# Mutating a minibinder against a YCII-related domain-containing protein

The target was a YCII-related domain-containing protein from Sporidiobolaceae.

Target sequence: MLSLARPLARTSGLCLAQPARLSRRFPTSPVLRSFSMSASSAQKHNPWAEQLPKPADQLNSYLASLPDFAEGSKRMSIRPKHLEHAAEGFKLGWIVQAGATFADDSRTQMTGSWFLLREESLEKARARLAQDVYATDGAWDMSRATITPVAIAKH

Starting binder sequence: GEEETLSMIWATLFPLVEKYGPRESFEQFFEATFERLKGKVGMSEEELRALMEENREAMENFRRFMLAS

Predicted starting complex, target first:
């Protein structure tokens, strides 16, 4: 009675209108060899969805600064996929916190990302970030990235 | 068990934050997620709430991330 969450009336078309039928519209026959409909590697290669190698509190912590390309960064077009992938990172514990960086206090122009992430080593932290769609698809300029081991204070 | 339920929690939370993030408080998303899953997962309401509480900080951080990323 308190929540007007009568979601069924509103969500009928929204949440689960996943027509499973699309998978059959593209034949899986070898005849379509050059029609690479199986871009599943790009979609399934979410570095944040991999299983943690050990409990998160036994991993090291790293603070990363990930500047966008100053010109032609594709951040906005990639962002929906980045958010979807990153959700797994928060869920599994790879990502502790993250956000955008901005040019100034108006916060109207994003200039990159910062990440507080868990990993086994600095080299592995850089390798994981380099697999993020922001890195592979043209948002982050990884040549300007910085990654620093940090301690996370607890209250 | 808990892994499946945790995935359902996040699958429920993500669209709520995506569509309503600036308009609603985190507590509203937390409660809406609980209400949508209670009785639909293989654990009691108390166990579900405990699992959600265990993951509260990650969910809050994700909401902030979505709103400023």
């Amino acid at each position: 009675m308190l929540s007007l969450a009568r979601p069924l009336a509103r969500t009928s078309g929204l949440c689960l209108a996943q027509p499973a039928r699309l998978s059959r519209r593209f034949p899986t026959s070898p005849v379509l060899r050059s029609f690479s409909m199986s871009a599943s590697s790009a979609q399934k290669h979410n570095p944040w969805a991999e299983q943690l190698p050990k409990p998160a509190d036994q991993l090291n912590s790293y603070l990363a600064s990930l500047p966008d390309f100053a010109e032609g960064s594709k951040r906005m077009s990639i962002r929906p996929k980045h958010l979807e992938h990153a959700a797994e990172g928060f869920k599994l514990g790879w990502i502790v916190q993250a956000g955008a960086t901005f040019a100034d206090d108006s916060r109207t122009q994003m200039t990159g990302s910062w990440f507080l992430l868990r990993e086994e080593s600095l080299e592995k932290a850089r390798a994981r970030l380099a697999q993020d769609v922001y890195a592979t698809d043209g948002a982050w300029d990884m040549s300007r990235a910085t990654i620093t081991p940090v301690a996370i204070a607890k209250h | 068990g808990e892994e499946e339920t945790l995935s359902m929690i996040w699958a429920t939370l993500f669209p709520l934050v995506e569509k309503y993030g600036p308009r609603e408080s985190f507590e509203q998303f937390f409660e809406a997620t609980f209400e949508r899953l209670k009785g639909k997962v293989g654990m009691s309401e108390e166990e579900l709430r405990a699992l959600m509480e265990e993951n509260r900080e990650a969910m809050e951080n994700f909401r902030r991330f979505m709103l400023a990323s």

Every structure and every statement about binding here came from computation, not measurement.

## S7Q

According to the prediction, S7Q made the binder far worse at holding the target. S7, in the binder's first helix, had formed a hydrogen bond with target K91. Glutamine can also form hydrogen bonds, but its longer side chain may not have suited the spacing. The candidate could not be docked with confidence, so this remained an inference, and the starting design stayed the incumbent.

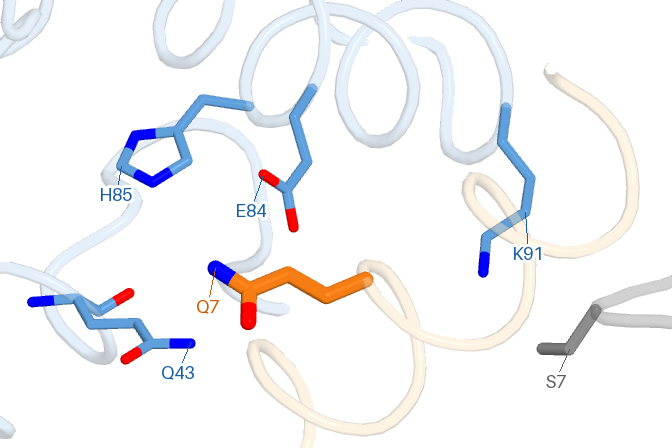
S7Q overlaid on the earlier pose near target E84, H85 and K91, with the old side chain gray, the new one orange and target residues blue. Each close-up shows one of several predicted models, with close polar atoms joined by dashes; the text goes by what most predictions agree on, which may be fewer bonds.

## S7Q and A11E

Upon mutation to Q7 and E11 together, the complex was predicted to form far less readily. Binder A11, one helical turn beyond S7, had made no consistent contact with the target. No reliable binding pose emerged, and the pair was discarded. Since S7Q alone had done similar damage, the result said little about the glutamate.

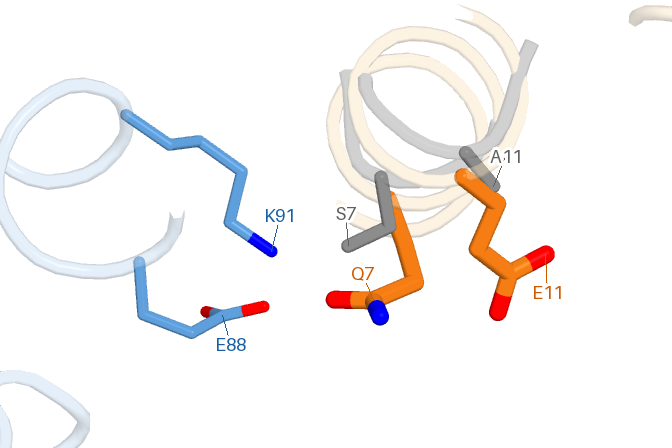
S7Q and A11E overlaid on the earlier pose near target E88 and K91.

## F62I and S69D

Against the incumbent, F62I with S69D was predicted to leave a much poorer binder. F62, in the third helix, had rested on target A87 and F90, while the backbone of the terminal S69 had hydrogen-bonded to target R79. Isoleucine lacks the broad ring of phenylalanine, and aspartate adds negative charge. With the pose uncertain, neither mutation could be singled out, and both were dropped.

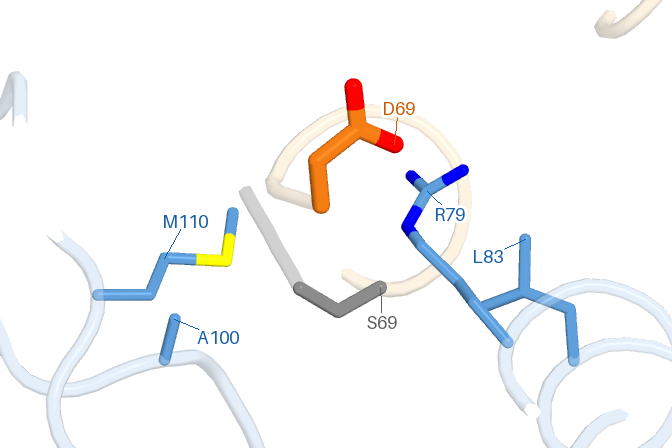
S69D overlaid on the earlier pose near target R79, L83 and A100.

## N61D

In predicted binding, the N61D candidate was severely impaired. Binder N61, in the third helix, had lain against target F90 and Q97 and hydrogen-bonded to the backbone of V96. Aspartate has nearly the same shape, but it replaces an amide that can donate hydrogen bonds with a charged group that normally only accepts them. Losing that donor, or burying a charge, could explain why no dependable pose was found. N61 was retained.

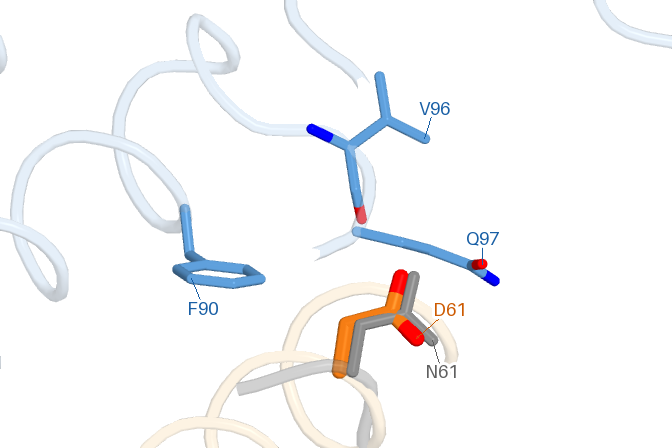
N61D overlaid on the earlier pose beside target F90, V96 and Q97.

## F62L and A68L

The prediction made the binder far worse at holding the target with F62L and A68L. The first mutation removed the ring that had met target A87 and F90. The second added bulk at the end of the third helix, where the backbone of A68 had bonded to that of target A100. Either could have spoiled the fit, but the model offered no trustworthy pose to examine. The incumbent stood.

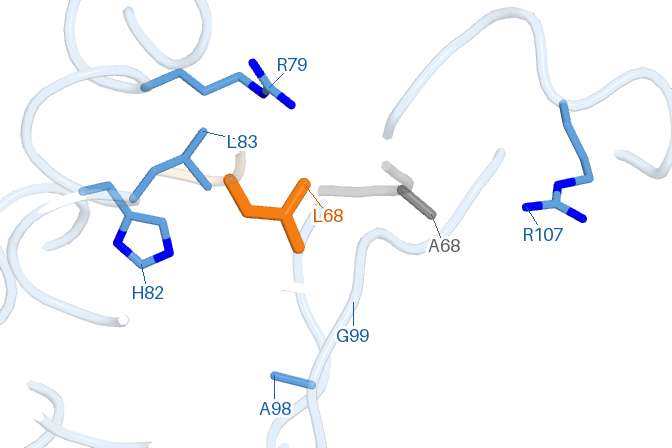
A68L overlaid on the earlier pose near target R79, H82, A98 and G99.

## Y20F and N55D

With Y20F and N55D, the modelled complex formed much less readily. Neither Y20, in the binder's first helix, nor N55, in its third, had touched the target consistently. The candidate gave up a hydroxyl, gained a negative charge and could no longer be placed confidently. The known contacts did not explain this result, and neither mutation was kept.

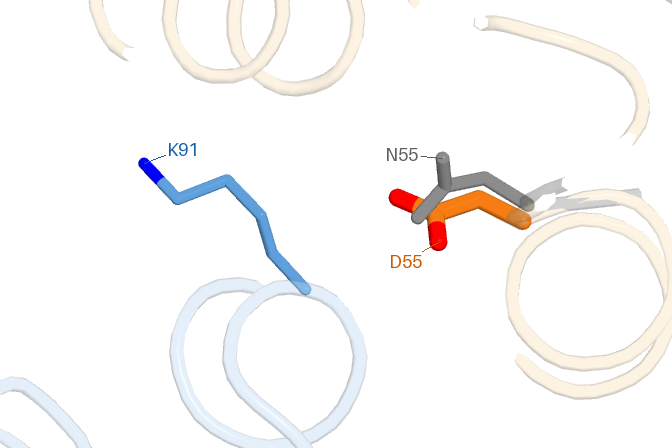
N55D overlaid on the earlier pose near target K91.

## W10F and K40Q

Compared with the incumbent, W10F with K40Q was predicted to give a better binder. In the first helix, W10 had packed against target F90 and K91. The smaller F10 preserved both contacts and also met target M37. Binder position 40, in a loop, made no lasting contact as either lysine or glutamine.

The pose shifted, bringing binder Y20 and A32 against target F26 and letting binder R36 hydrogen-bond to the backbone of target P27. This added surface may have accounted for the gain, although neither mutation could be credited alone. The candidate became the incumbent.

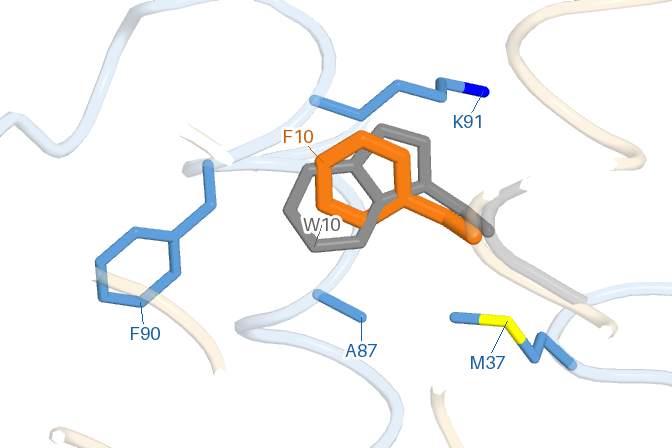
W10F beside target M37, A87, F90 and K91, with the old binder overlaid on the new pose.

## A11E

As far as predicted binding went, the A11E candidate was essentially unchanged. In the incumbent, binder A11 lay against target M37. Glutamate gave up this contact and found no steady partner as the pose moved. The small nonpolar contact therefore appeared dispensable, but the mutation offered no advantage and was not carried forward.

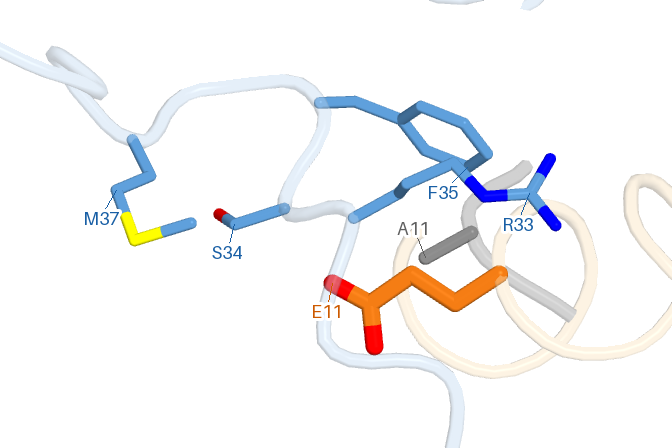
A11E near target R33, S34, F35 and M37.

## S7W and P15Y

According to the prediction, S7W with P15Y made the binder worse at holding the target. Both mutations put large rings on the first helix. W7 exchanged the hydrogen bond to target K91 for one to E88 and packed against target F35. Binder P15 had only grazed target S34, whereas Y15 reached target L4, A5 and P7. In the altered pose, binder F65 also met target H82.

The new contacts evidently did not make up for what had changed, perhaps the K91 bond or the helix geometry set by proline. The incumbent was retained.

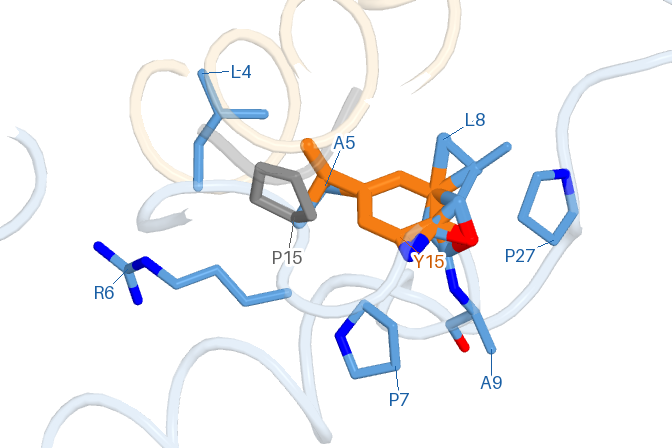
P15Y near target L4, A5 and P7.

## A68V and S69A

Upon introduction of A68V and S69A, the complex was expected to form far less readily. V68 lost the backbone hydrogen bond to target A100 and only brushed G99, A100, F102 and M110. The backbone of A69 still bonded to target R79 and added R75.

Meanwhile the pose changed, and binder L16, Y20 and A32 all came away from target F26. A change at the binder's tip thus seemed able to disturb packing some distance away. The pair was rejected.

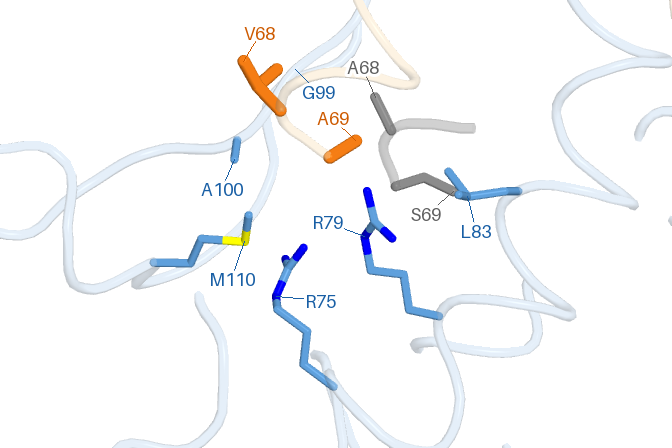
A68V and S69A near target R75, R79, G99, A100 and M110.

## S7Y and E35R

Against the incumbent, S7Y with E35R was predicted to leave a far poorer binder. Y7 made only glancing contact with target R33, E88 and K91, in place of the serine's hydrogen bond. Binder position 35, in the second helix, had no steady partner before or after its charge was reversed. The binder moved, and its R36 lost the bond to target P27.

Neither mutation was adopted. Glutamine, tryptophan and tyrosine at position 7 had all appeared in weaker candidates, suggesting a preference for a short side chain, though only glutamine was tested alone.

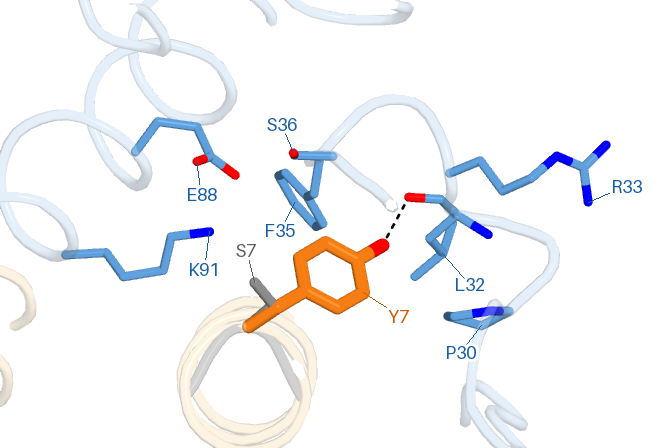
S7Y near target R33, F35, E88 and K91, with the old binder overlaid on the new pose.

## E35H and N61L

Modelled binding was greatly impaired in the candidate carrying E35H and N61L. Binder E35 had lacked a regular contact, whereas N61 had packed on target F90 and Q97 and bonded to the backbone of V96. Leucine, like aspartate before it, cannot donate a side-chain hydrogen bond. Both results fitted a need for the amide, although the uncertain pose and the accompanying histidine left room for doubt. The incumbent stayed.

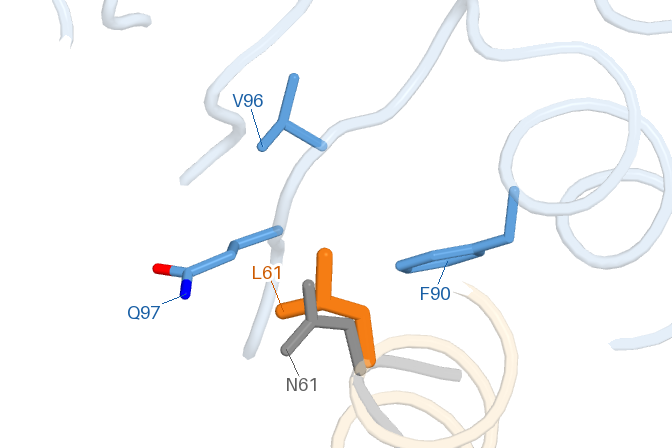
N61L overlaid on the earlier pose beside target F90, V96 and Q97.

## F14W and Y20Q

By the prediction, F14W with Y20Q made the binder much worse at holding the target. In the first helix, F14 had touched target F35, L83 and E84. W14 kept the latter two and traded F35 for A87. Q20 lost the tyrosine's contact with target F26, and in the shifted pose binder L16 and A32 also left F26, while R36 released target P27.

Removing the ring at position 20 plausibly loosened this whole patch, but the bulkier tryptophan could also have displaced the binder. Both mutations were discarded.

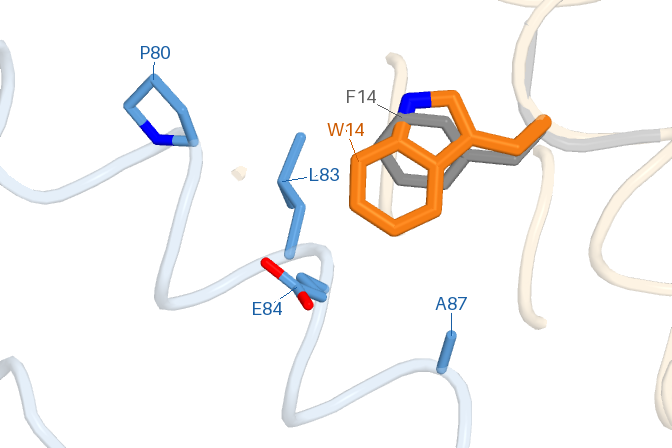
F14W beside target L83, E84 and A87, with the old binder overlaid on the new pose.

## R36I

Upon the R36I mutation, the predicted complex formed more readily. R36, in the binder's second helix, had hydrogen-bonded to the backbone of target P27. Isoleucine instead packed against target S29 and P30, and binder F65 gained contact with target H82. A compact nonpolar side chain may have suited the proline-containing surface better than a long, flexible, charged one, even at the cost of a hydrogen bond. This candidate became the incumbent.

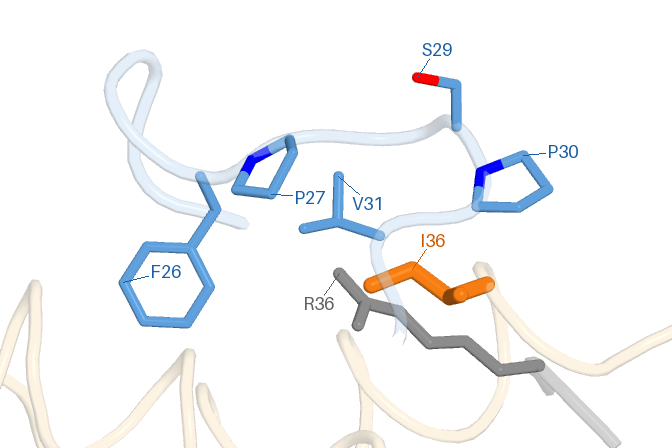
R36I beside target P27, S29 and P30.

## Q40M

Relative to the incumbent, Q40M was predicted to leave a poorer binder. Q40, in a binder loop, had just skimmed target P30, and methionine packed against it more fully. The contacts therefore did not explain the decline, which showed that closer nonpolar packing need not improve a prediction. Q40 was kept.

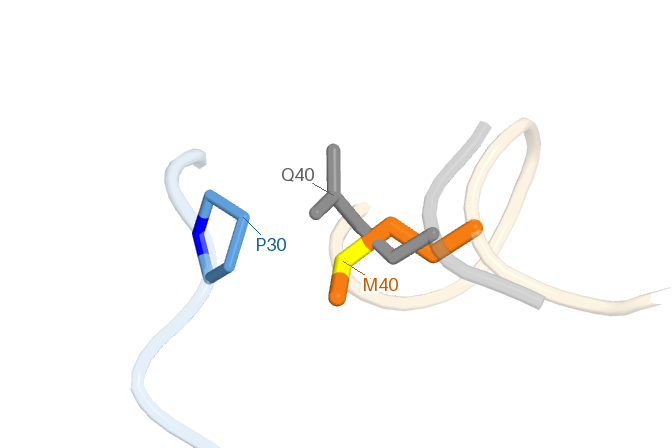
Q40M beside target P30.

## Y20H and L37R

In terms of computed binding, the candidate with Y20H and L37R was badly impaired. Binder Y20 had covered target F26 and P27, but the smaller histidine reached only F26. Position 37, in the second helix, touched the target steadily in neither form, although replacing leucine with a charged residue could have disturbed the binder's own packing. As the pose moved, binder F14 lost target F35 and binder E24 lost target F26. The causes could not be separated, and the incumbent remained.

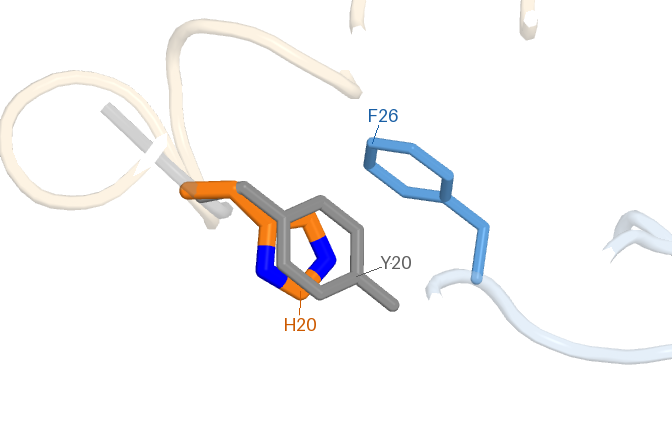
Y20H beside target F26, with the old binder overlaid on the new pose.

## F10V and F14V

According to the prediction, F10V with F14V made the binder far worse at holding the target. These rings lay one turn apart on the first helix, F10 against target F90 and K91, and F14 against target R33, F35, L83 and E84. Valine is much shorter and favors helices less, so the pair probably removed packing and may have weakened the helix. No credible pose was obtained, and both phenylalanines were retained.

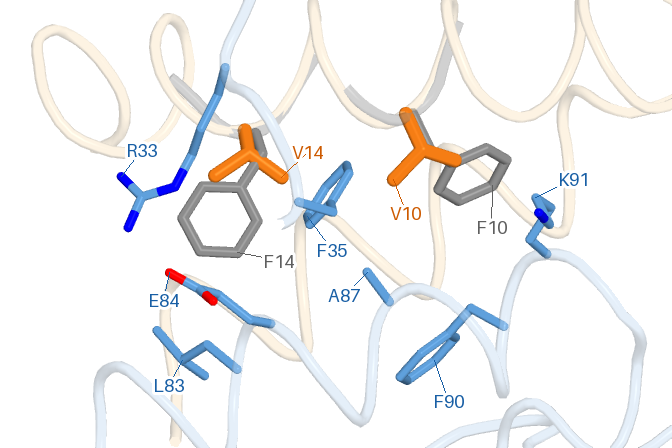
F10V and F14V overlaid on the earlier pose near target F35, L83, E84, F90 and K91.

## R64N and F65Y

With R64N and F65Y, the complex was predicted to form more readily. In the third helix, F65 had sat among target H82, L83, A86, F90 and A98. Y65 kept all of these except A86, reached G99 and F115, and hydrogen-bonded to H82. Binder position 64 had no consistent contact before or after.

The pose adjusted, costing binder F14 its contact with target F35 and binder A68 its backbone bond to target A100. A ring that both filled the pocket and bonded to its histidine was a plausible source of the gain, though R64N may have contributed. Both mutations were carried forward.

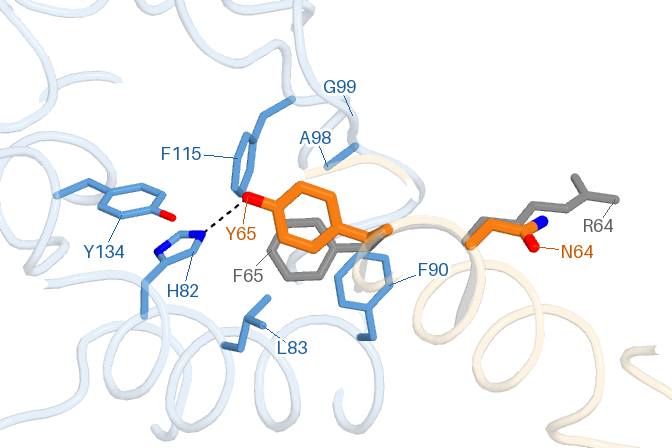
F65Y and R64N, with target H82, L83, F90, A98, G99 and F115.

## The resulting design

The best design overall carried W10F, R36I, K40Q, R64N and F65Y. It was predicted to bind far better than the starting design, and its interface was modelled with confidence.

Final binder sequence: GEEETLSMIFATLFPLVEKYGPRESFEQFFEATFEILKGQVGMSEEELRALMEENREAMENFRNYMLAS

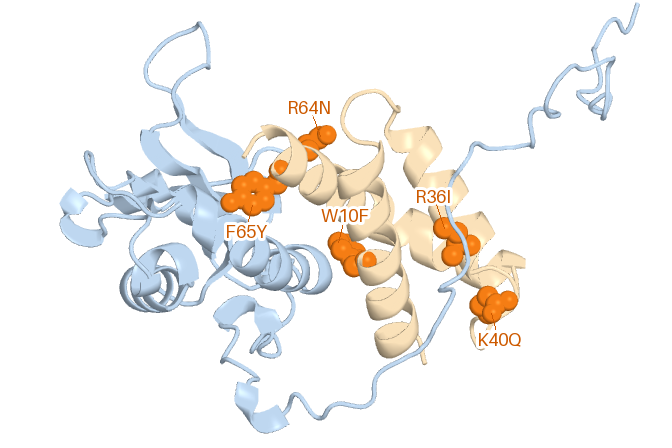
The whole final complex, with the target pale blue, the binder pale orange and the side chains that differ from the start as orange spheres.

## What the predictions favored for this target

The predictions favored aromatic packing along the target helix bearing L83, A87 and F90, supplied by binder F10, F14, F62 and Y65. Tyrosine at 65 also offered a hydroxyl suited to target H82. Around these rings, the favored polar contacts were a short serine at 7 for target K91, an asparagine at 61 for the backbone of target V96, and the binder's backbone at 66 and 69 for target R79.

A second patch centered on target F26, held by binder L16, Y20 and A32, with Y20 also bonding to the backbone of target R25. Nearby, isoleucine was preferred to arginine at binder position 36, although its contacts with target S29 and P30 were not among those seen in the final pose. Glutamine was preferred to methionine at 40.

The changes to avoid were larger side chains at binder positions 7 and 68, loss of the amide at 61, loss of the rings at 10, 14 and 62, and replacement of Y20. Most of these were tested only in pairs, so the warnings were firmest for S7Q and N61D, each of which sharply weakened predicted binding on its own.